Engineer: The target is a bacterial cupin type-2 domain-containing protein, and the site spans several of its strands and the neighbouring loops.

Target sequence: MLKIIANGSVPSNKGPEQYFTGTVRIDAPFSGTESSRVGGATVTFEPGARTAWHTHPLGQTLIITHGQGWIQCEGEDTVVMNQGDIIFIPEGIKHWHGATRDNSMTHIAIAESLNGSPVEWLEKVTDEQYKVNLTK

Starting minibinder, 89 residues: SAELAREFARIFEGLAREIVGGSDDVTPEQAEELFIAFLGEMVAAKLSRAEQQAAFREVKRRIRGYPRAIQRGFDDFVYFMNNVLMKAQ

The two are predicted to dock like this:
């Protein structure tokens, strides 16, 4: 039997300030069928908004559906993510992502759970860390 | 640990007194403020997933006499933590 989550059938949620900076909306959360560890959601970041640093025990896939974002792995330069891009983040890689300063960004996030969790949230990305991208 | 879960239940009760007080008319804004503040305490203490779940169970047990808006809101908050936030990276 198909599992269908109709567009608009689940109320939107605000991303809590403990894990996000700026205005973030979480929509269409989903999980796979019984044996699947897959889950995800559609997440929209207003300009300047971003996740905290975090890791995924089994990695993460981002599909950028609107706008323009930034992603940065710890110790690496920030990479621009454009509409239509698909980004694979390997397991255990500490990273953050969000919108650019001037553009909102929406992505579908997909990850598998390990031992009941697809993520380990870490510290927030400071304004100082984020603003480095503005001087490049 | 069971002691840590009881500690966080007391923290929740304290936050509830501060943010909601004794009012039976709990606004959505008050409920959100309460649950966000509670999340902040768990994050600052770096509670593991298992510790969070134990804290949730202890809180649920202690709020049985609270306004229904708080009881329902807490169930929604636990659902959000376990089924929405976990997916929204």
């Amino acid at each position: 039997m198909l599992k269908i989550i109709a567009n608009g059938s689940v109320p939107s949620n605000k991303g809590p300030e403990q894990y996000f900076t700026g205005t973030v909306r979480i929509d269409a959360p989903f999980s796979g069928t019984e044996s699947s560890r897959v889950g995800g959601a559609t997440v929209t970041f207003e300009p300047g908004a971003r996740t905290a640093w975090h890791t995924h025990p089994l990695g993460q896939t981002l599909i950028i559906t609107h706008g323009q974002g930034w992603i940065q792995c710890e110790g690496e330069d920030t990479v621009v993510m454009n509409q239509g891009d698909i980004i694979f983040i390997p397991e255990g890689i500490k990273h953050w992502h969000g919108a650019t300063r001037d553009n909102s960004m929406t992505h579908i996030a997909i990850a598998e759970s390990l031992n009941g969790s697809p993520v380990e949230w870490l510290e927030k990305v400071t304004d100082e860390q984020y603003k480095v991208n503005l001087t490049k | 640990s069971a002691e840590l879960a009881r500690e966080f239940a007391r923290i929740f009760e304290g936050l509830a007194r501060e943010i909601v007080g004794g009012s039976d008319d709990v606004t959505p804004e008050q409920a959100e403020e309460l649950f966000i503040a509670f999340l902040g305490e768990m994050v600052a203490a770096k509670l593991s997933r298992a510790e969070q779940q134990a804290a949730f169970r202890e809180v649920k047990r202690r709020i049985r006499g609270y306004p229904r808006a708080i009881q329902r809101g807490f169930d929604d908050f636990v659902y959000f933590m376990n089924n929405v936030l976990m997916k929204a990276q």

How do the two meet?

Analyst: Binder helix 2 lies against the target loop carrying P16, Q18 and Y19, while helix 4 and the tail reach across the strands. All structures and outcomes here are computed, not measured. Each round is compared with the parent, the best design so far.

Engineer: Give a verdict on G to A at position 40, where the helix 2 glycine grazes target Q18: tighter, looser or the same?

Analyst: About the same predicted binding, so the parent stays. Alanine also only brushes Q18, and its methyl group seems to add little.

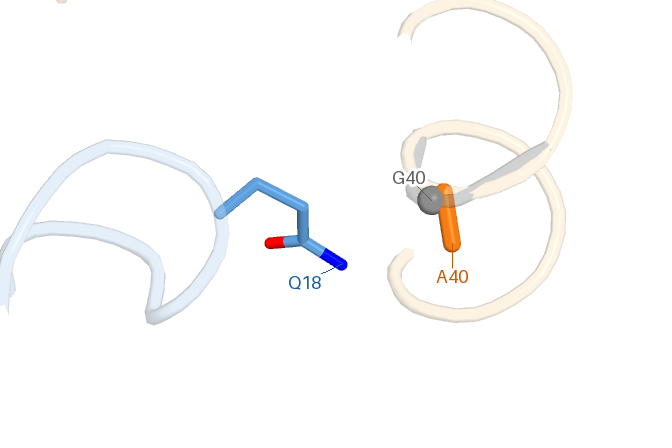
G to A at position 40 beside target Q18, with the old residue gray, the new one orange and the target blue. The close-ups each come from a single predicted structure, whose polar contacts are dashed; the text goes by what most predictions agree on, which may be fewer bonds.

Engineer: Binder L39, also in helix 2, rests on target P16 and Q18. Would L to Y at position 39 tighten or loosen the grip?

Analyst: Loosen it, by prediction. No reliable pose emerges, but the ring may be too bulky against this loop.

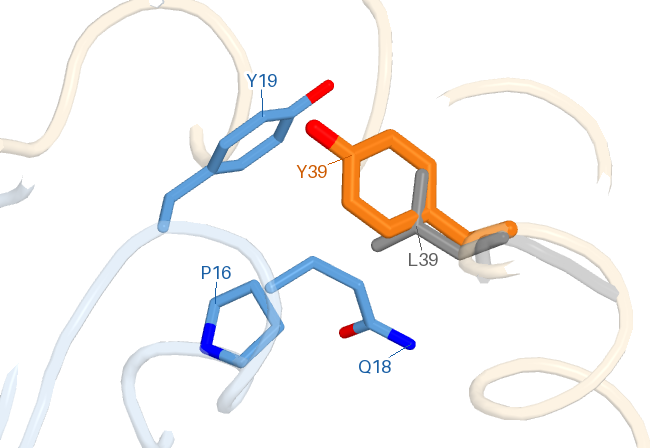
L to Y at position 39, overlaid on the parent's pose, with target P16, Q18 and Y19.

Engineer: In helix 3, R49 skims target G116 and S117. Is R to D at position 49 neutral for binding?

Analyst: No, it is predicted to be detrimental. The variant's placement is uncertain, and arginine's faint contacts don't explain the loss.

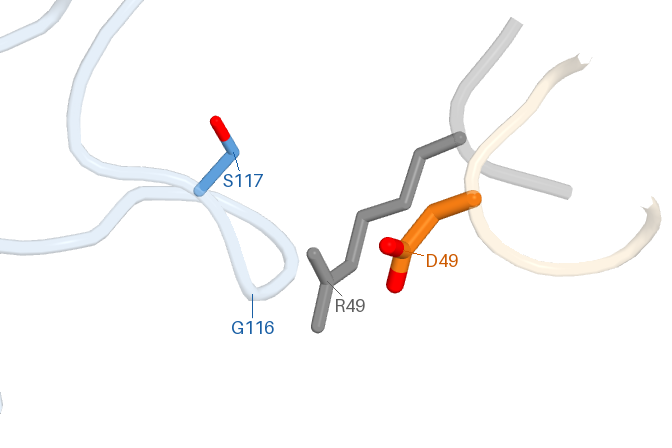
R to D at position 49, with target G116 and S117.

Engineer: In helix 4, L85 sits against target P16 and Y19. Is binding worse or better with L to Y at position 85?

Analyst: Worse, as modelled. The new contacts are unclear, though a larger ring with a polar hydroxyl may suit this hydrophobic patch poorly.

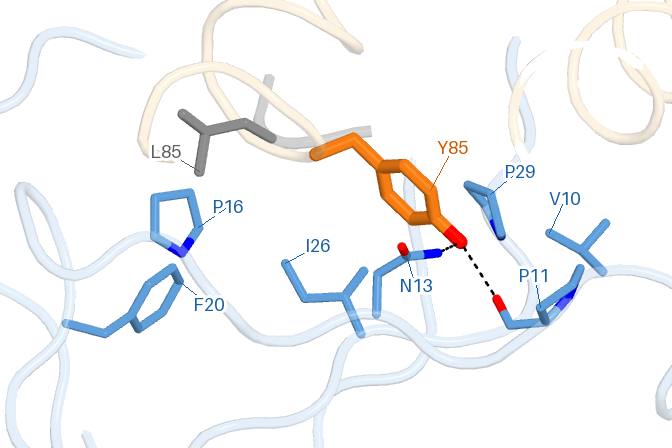
L to Y at position 85, with target residues including P16, F20 and I26.

Engineer: What is the verdict on L to A at position 39, trimming the leucine that meets target P16 and Q18?

Analyst: Looser predicted binding, with no dependable pose. Alanine is probably too short to cover the same surface.

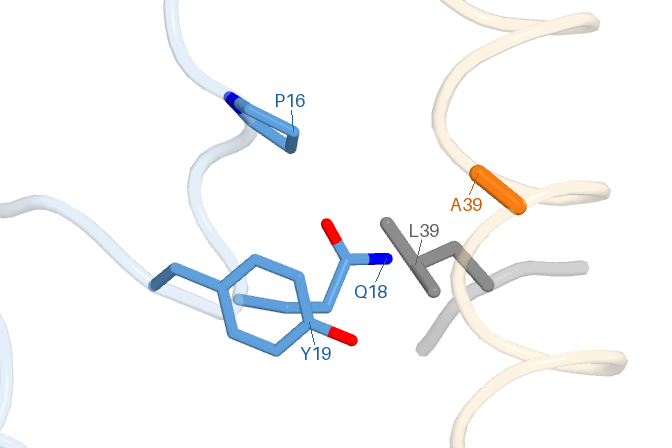
L to A at position 39, with target P16, Q18 and Y19.

Engineer: In helix 4, N83 grazes target P29, and V84 touches target N13 and I26. Would N to I at position 83 with V to T at position 84 tighten or loosen the grip?

Analyst: The pair is expected to loosen it, and the pose is unresolved. Threonine may bring an unwelcome hydroxyl beside I26, but either replacement could be responsible.

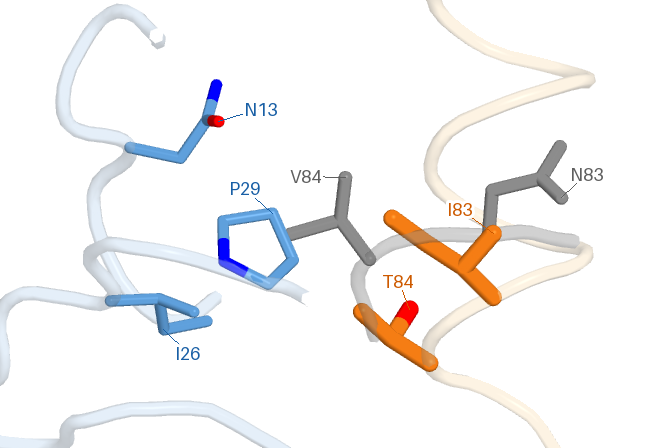
N to I at position 83 and V to T at position 84, overlaid on the parent's pose, with target N13, I26 and P29.

Engineer: The binder's terminal Q89 touches target H54, H56, V119 and W121, and its backbone hydrogen-bonds to Q60 and H97. Is Q to K at position 89 neutral when paired with L to H at position 39, the contact with target P16 and Q18?

Analyst: No, it is computed to be detrimental, with no trustworthy geometry. Losing leucine hurts in other rounds and might suffice here, so lysine's own effect is unknown.

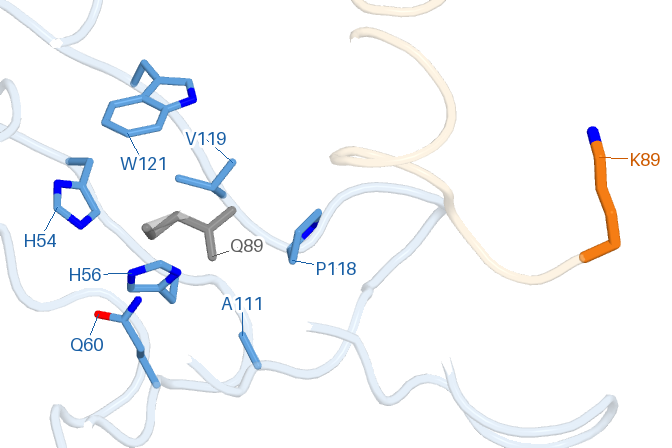
Q to K at position 89, overlaid on the parent's pose, with target residues including H54, H56, Q60 and W121.

Engineer: F80 in helix 4 lies on target N13, P16 and I26. Is binding worse or better with F to H at position 80?

Analyst: Predicted to be worse. Histidine can't be placed with confidence, but its smaller, more polar ring probably covers proline and isoleucine less well.

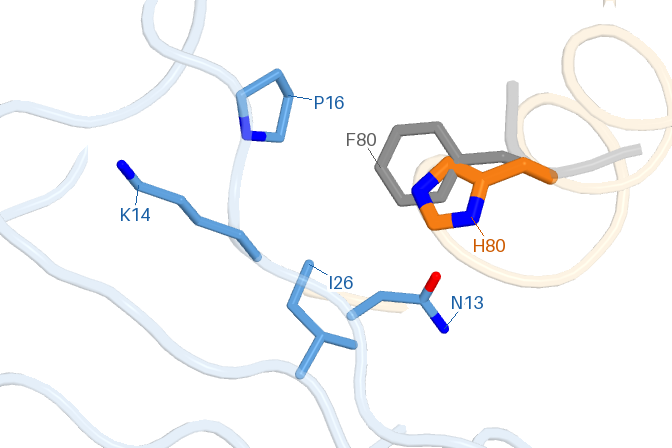
F to H at position 80, with target N13, K14, P16 and I26.

Engineer: E32 in helix 2 has no steady contact, and A88 in the tail touches target I26. Your verdict on E to Q at position 32 with A to L at position 88?

Analyst: Looser in the prediction, without a settled pose. Leucine may crowd the strands, although the two effects can't be separated.

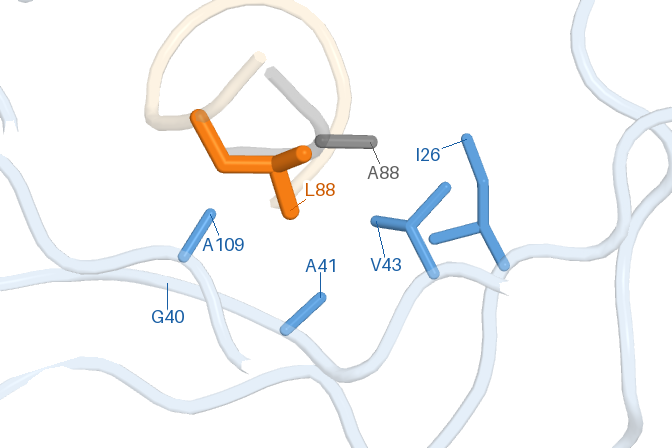
A to L at position 88, with target I26, G40, A41, V43 and A109.

Engineer: Near the end of helix 4, M86 leans on target S117 and P118. Would M to P at position 86 tighten or loosen the grip?

Analyst: Tighten it greatly, as modelled, and this becomes the parent. Proline touches P118. The backbone of binder Q89 trades its hydrogen bond to target Q60 for one to H107, and binder K87 loses a backbone bond to target A41. Proline's ring restricts the backbone, which may set the tail in a favorable shape.

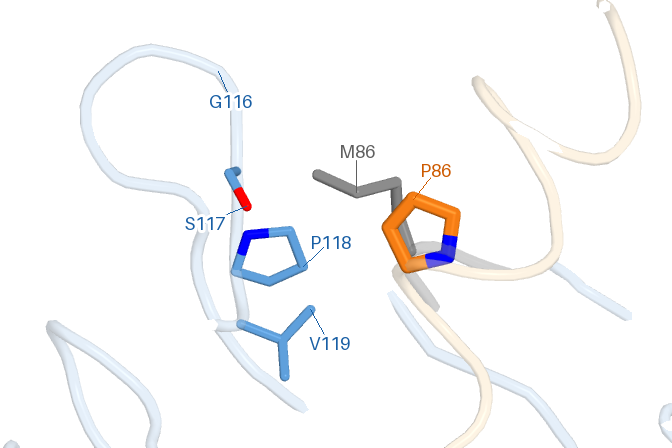
M to P at position 86, with target G116, S117, P118 and V119.

Engineer: Is G to N at position 40, the glycine just brushing target Q18, a neutral change?

Analyst: No, predicted binding suffers. Asparagine packs against Q18 and hydrogen-bonds to it, but binder L39 shifts from target P16 to Y19, and binder V84 leaves target P29. The disturbed packing may outweigh the new bond.

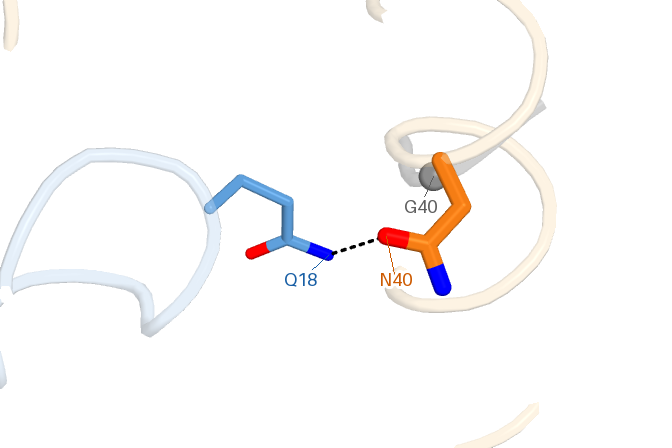
G to N at position 40, with target Q18.

Engineer: I36 in helix 2 hydrogen-bonds to target Q18 through its backbone. Is binding worse or better with I to S at position 36?

Analyst: Better, by prediction, and serine is carried forward. It keeps the backbone bond and adds a side-chain one to Q18, so a small hydroxyl probably suits that amide better than a hydrocarbon does.

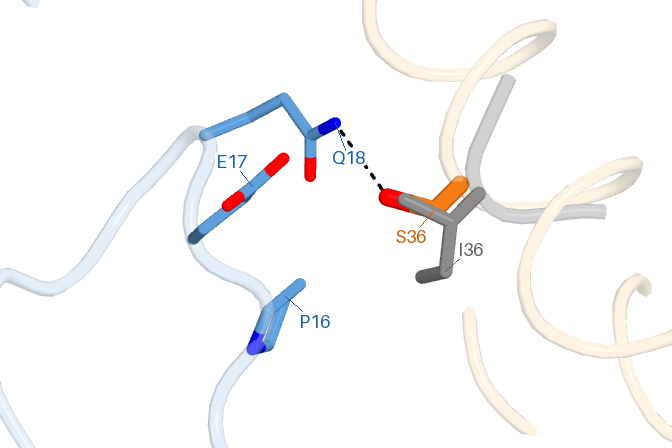
I to S at position 36, with target P16, E17 and Q18.

Engineer: In this parent, K87 touches target F30 and G40 and again bonds to the backbone of A41. Binder Q89 meets target H54, H56, V119 and W121, with backbone bonds to H97 and H107. What is the verdict on K to Y at position 87 with Q to N at position 89?

Analyst: Tighter computed binding, and both join the parent. Tyrosine lies against target G39, G40, A111 and P118. Asparagine touches target H54 and W121, hydrogen-bonding to H56 and Q60 through its side chain and to Q60 and H97 through its backbone. The glycines may leave room for a ring, and the shorter amide may align better, but neither replacement earns the credit alone.

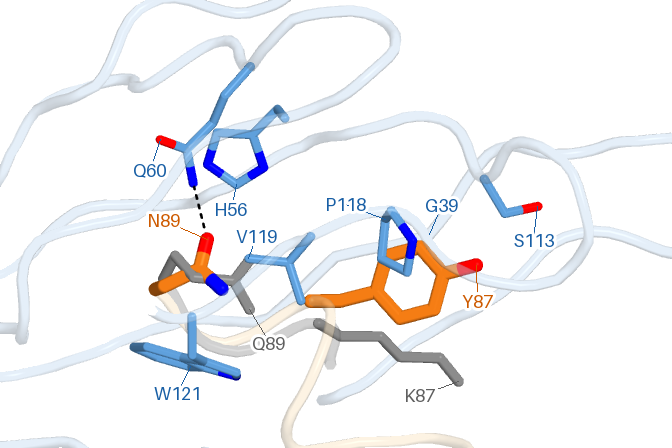
K to Y at position 87 and Q to N at position 89, with target residues including G39, H56, Q60, P118 and W121.

Engineer: Binder L85 now nestles among target P16, Y19, F20 and W121. Would L to R at position 85 tighten or loosen the grip?

Analyst: Loosen it sharply, the prediction says. There is no credible pose, but burying a charge among those rings is probably costly.

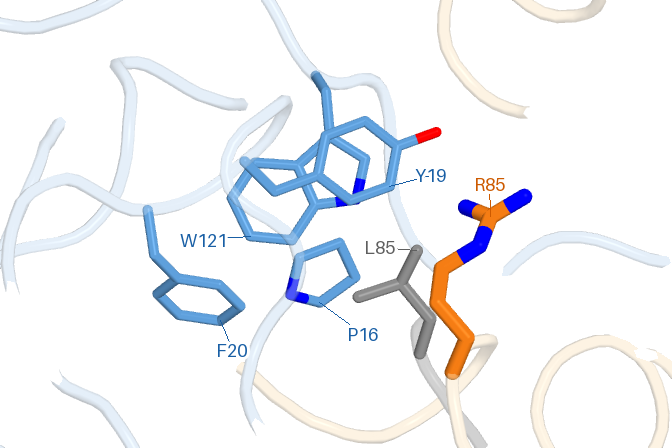
L to R at position 85, with target P16, Y19, F20 and W121.

Engineer: Is L to F at position 85, in that same pocket, neutral?

Analyst: No, it is modelled as detrimental. Phenylalanine keeps leucine's partners, but binder N89 loses contact with target H54. The extra bulk may nudge the tail aside.

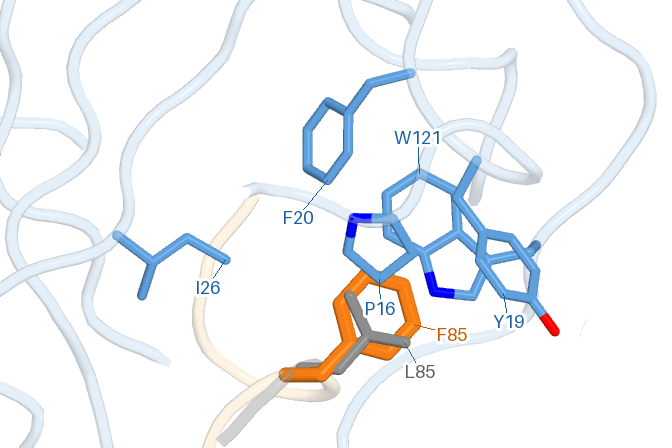
L to F at position 85, with target P16, Y19, F20, I26 and W121.

Engineer: Is binding worse or better with F to N at position 80, replacing the ring on target N13, P16 and I26?

Analyst: Worse, as computed. Asparagine hydrogen-bonds to N13 but gives up the packing, and binder L39 loses target Y19. The polar bond apparently can't repay the lost hydrophobic contact.

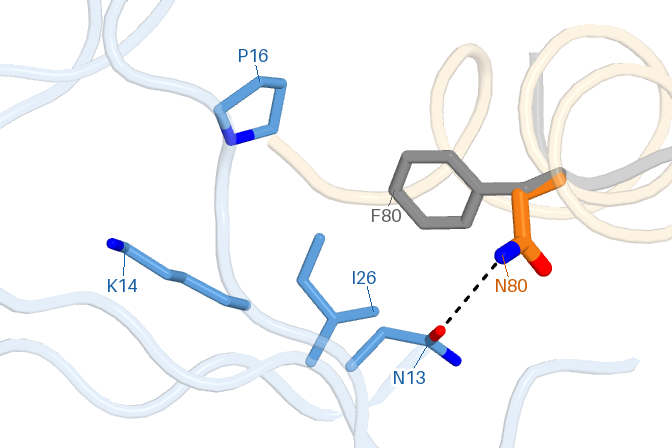
F to N at position 80, with target N13, K14, P16 and I26.

Engineer: Binder L39 covers target P16, Q18 and Y19, and binder A88 touches target I26. Give a verdict on L to V at position 39 with A to I at position 88.

Analyst: Far looser predicted binding. Valine reaches only Q18, while isoleucine spreads over target I26, G40, A41, V43 and A109. Binder E32 gains a salt bridge to target R25, and binder Y87 trades target G40 for S113, but binder N89 loses its backbone bonds to target Q60 and H97. Thinner loop packing and a displaced tail could both contribute.

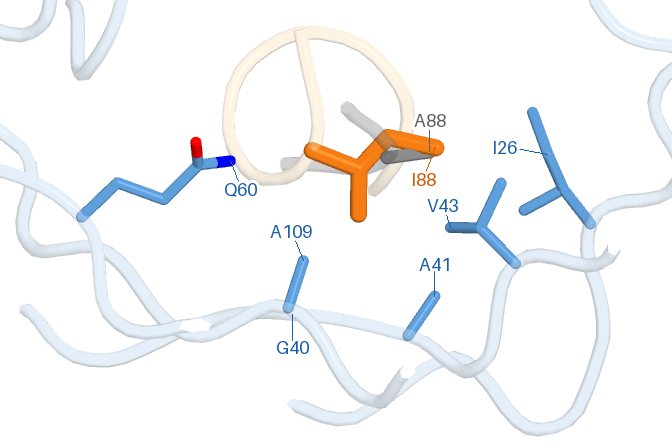
A to I at position 88, with target I26, G40, A41, V43, Q60 and A109.

Engineer: Which design ranks highest overall?

Analyst: The one carrying S36, P86, Y87 and N89, predicted to bind far better than the start: SAELAREFARIFEGLAREIVGGSDDVTPEQAEELFSAFLGEMVAAKLSRAEQQAAFREVKRRIRGYPRAIQRGFDDFVYFMNNVLPYAN

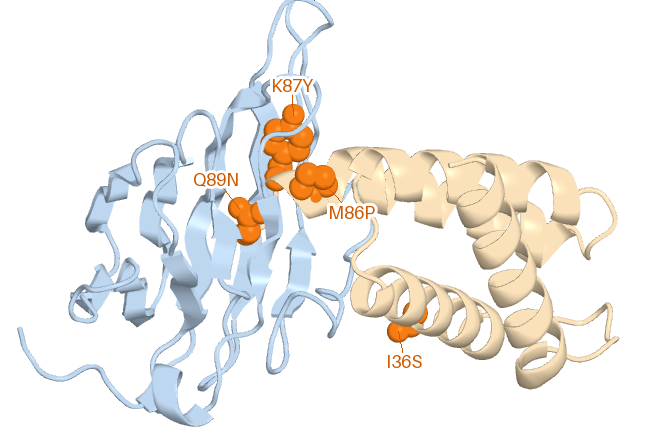
The final complex, with the target pale blue, the binder pale orange and side chains that differ from the start as orange spheres.

Engineer: What does this target want from a binder?

Analyst: The predictions favor well-fitted hydrophobic side chains around target P16: leucine at binder positions 39 and 85, and phenylalanine at 80. They strongly favor proline at 86, and prefer tyrosine at 87 together with asparagine at 89. Serine suits position 36, though its side-chain bond to target Q18 is absent from the final model. Arginine is worth keeping at 49, where it ends up hydrogen-bonded to the backbone of target G116.

They disfavor charge or aromatic rings at 85, polar residues at 80, much smaller or larger residues at 39, aspartate at 49 and asparagine at 40. Alanine looks safest at 88, though larger residues appear there only in paired replacements. Here, a new hydrogen bond that costs hydrophobic packing is expected to be a poor trade.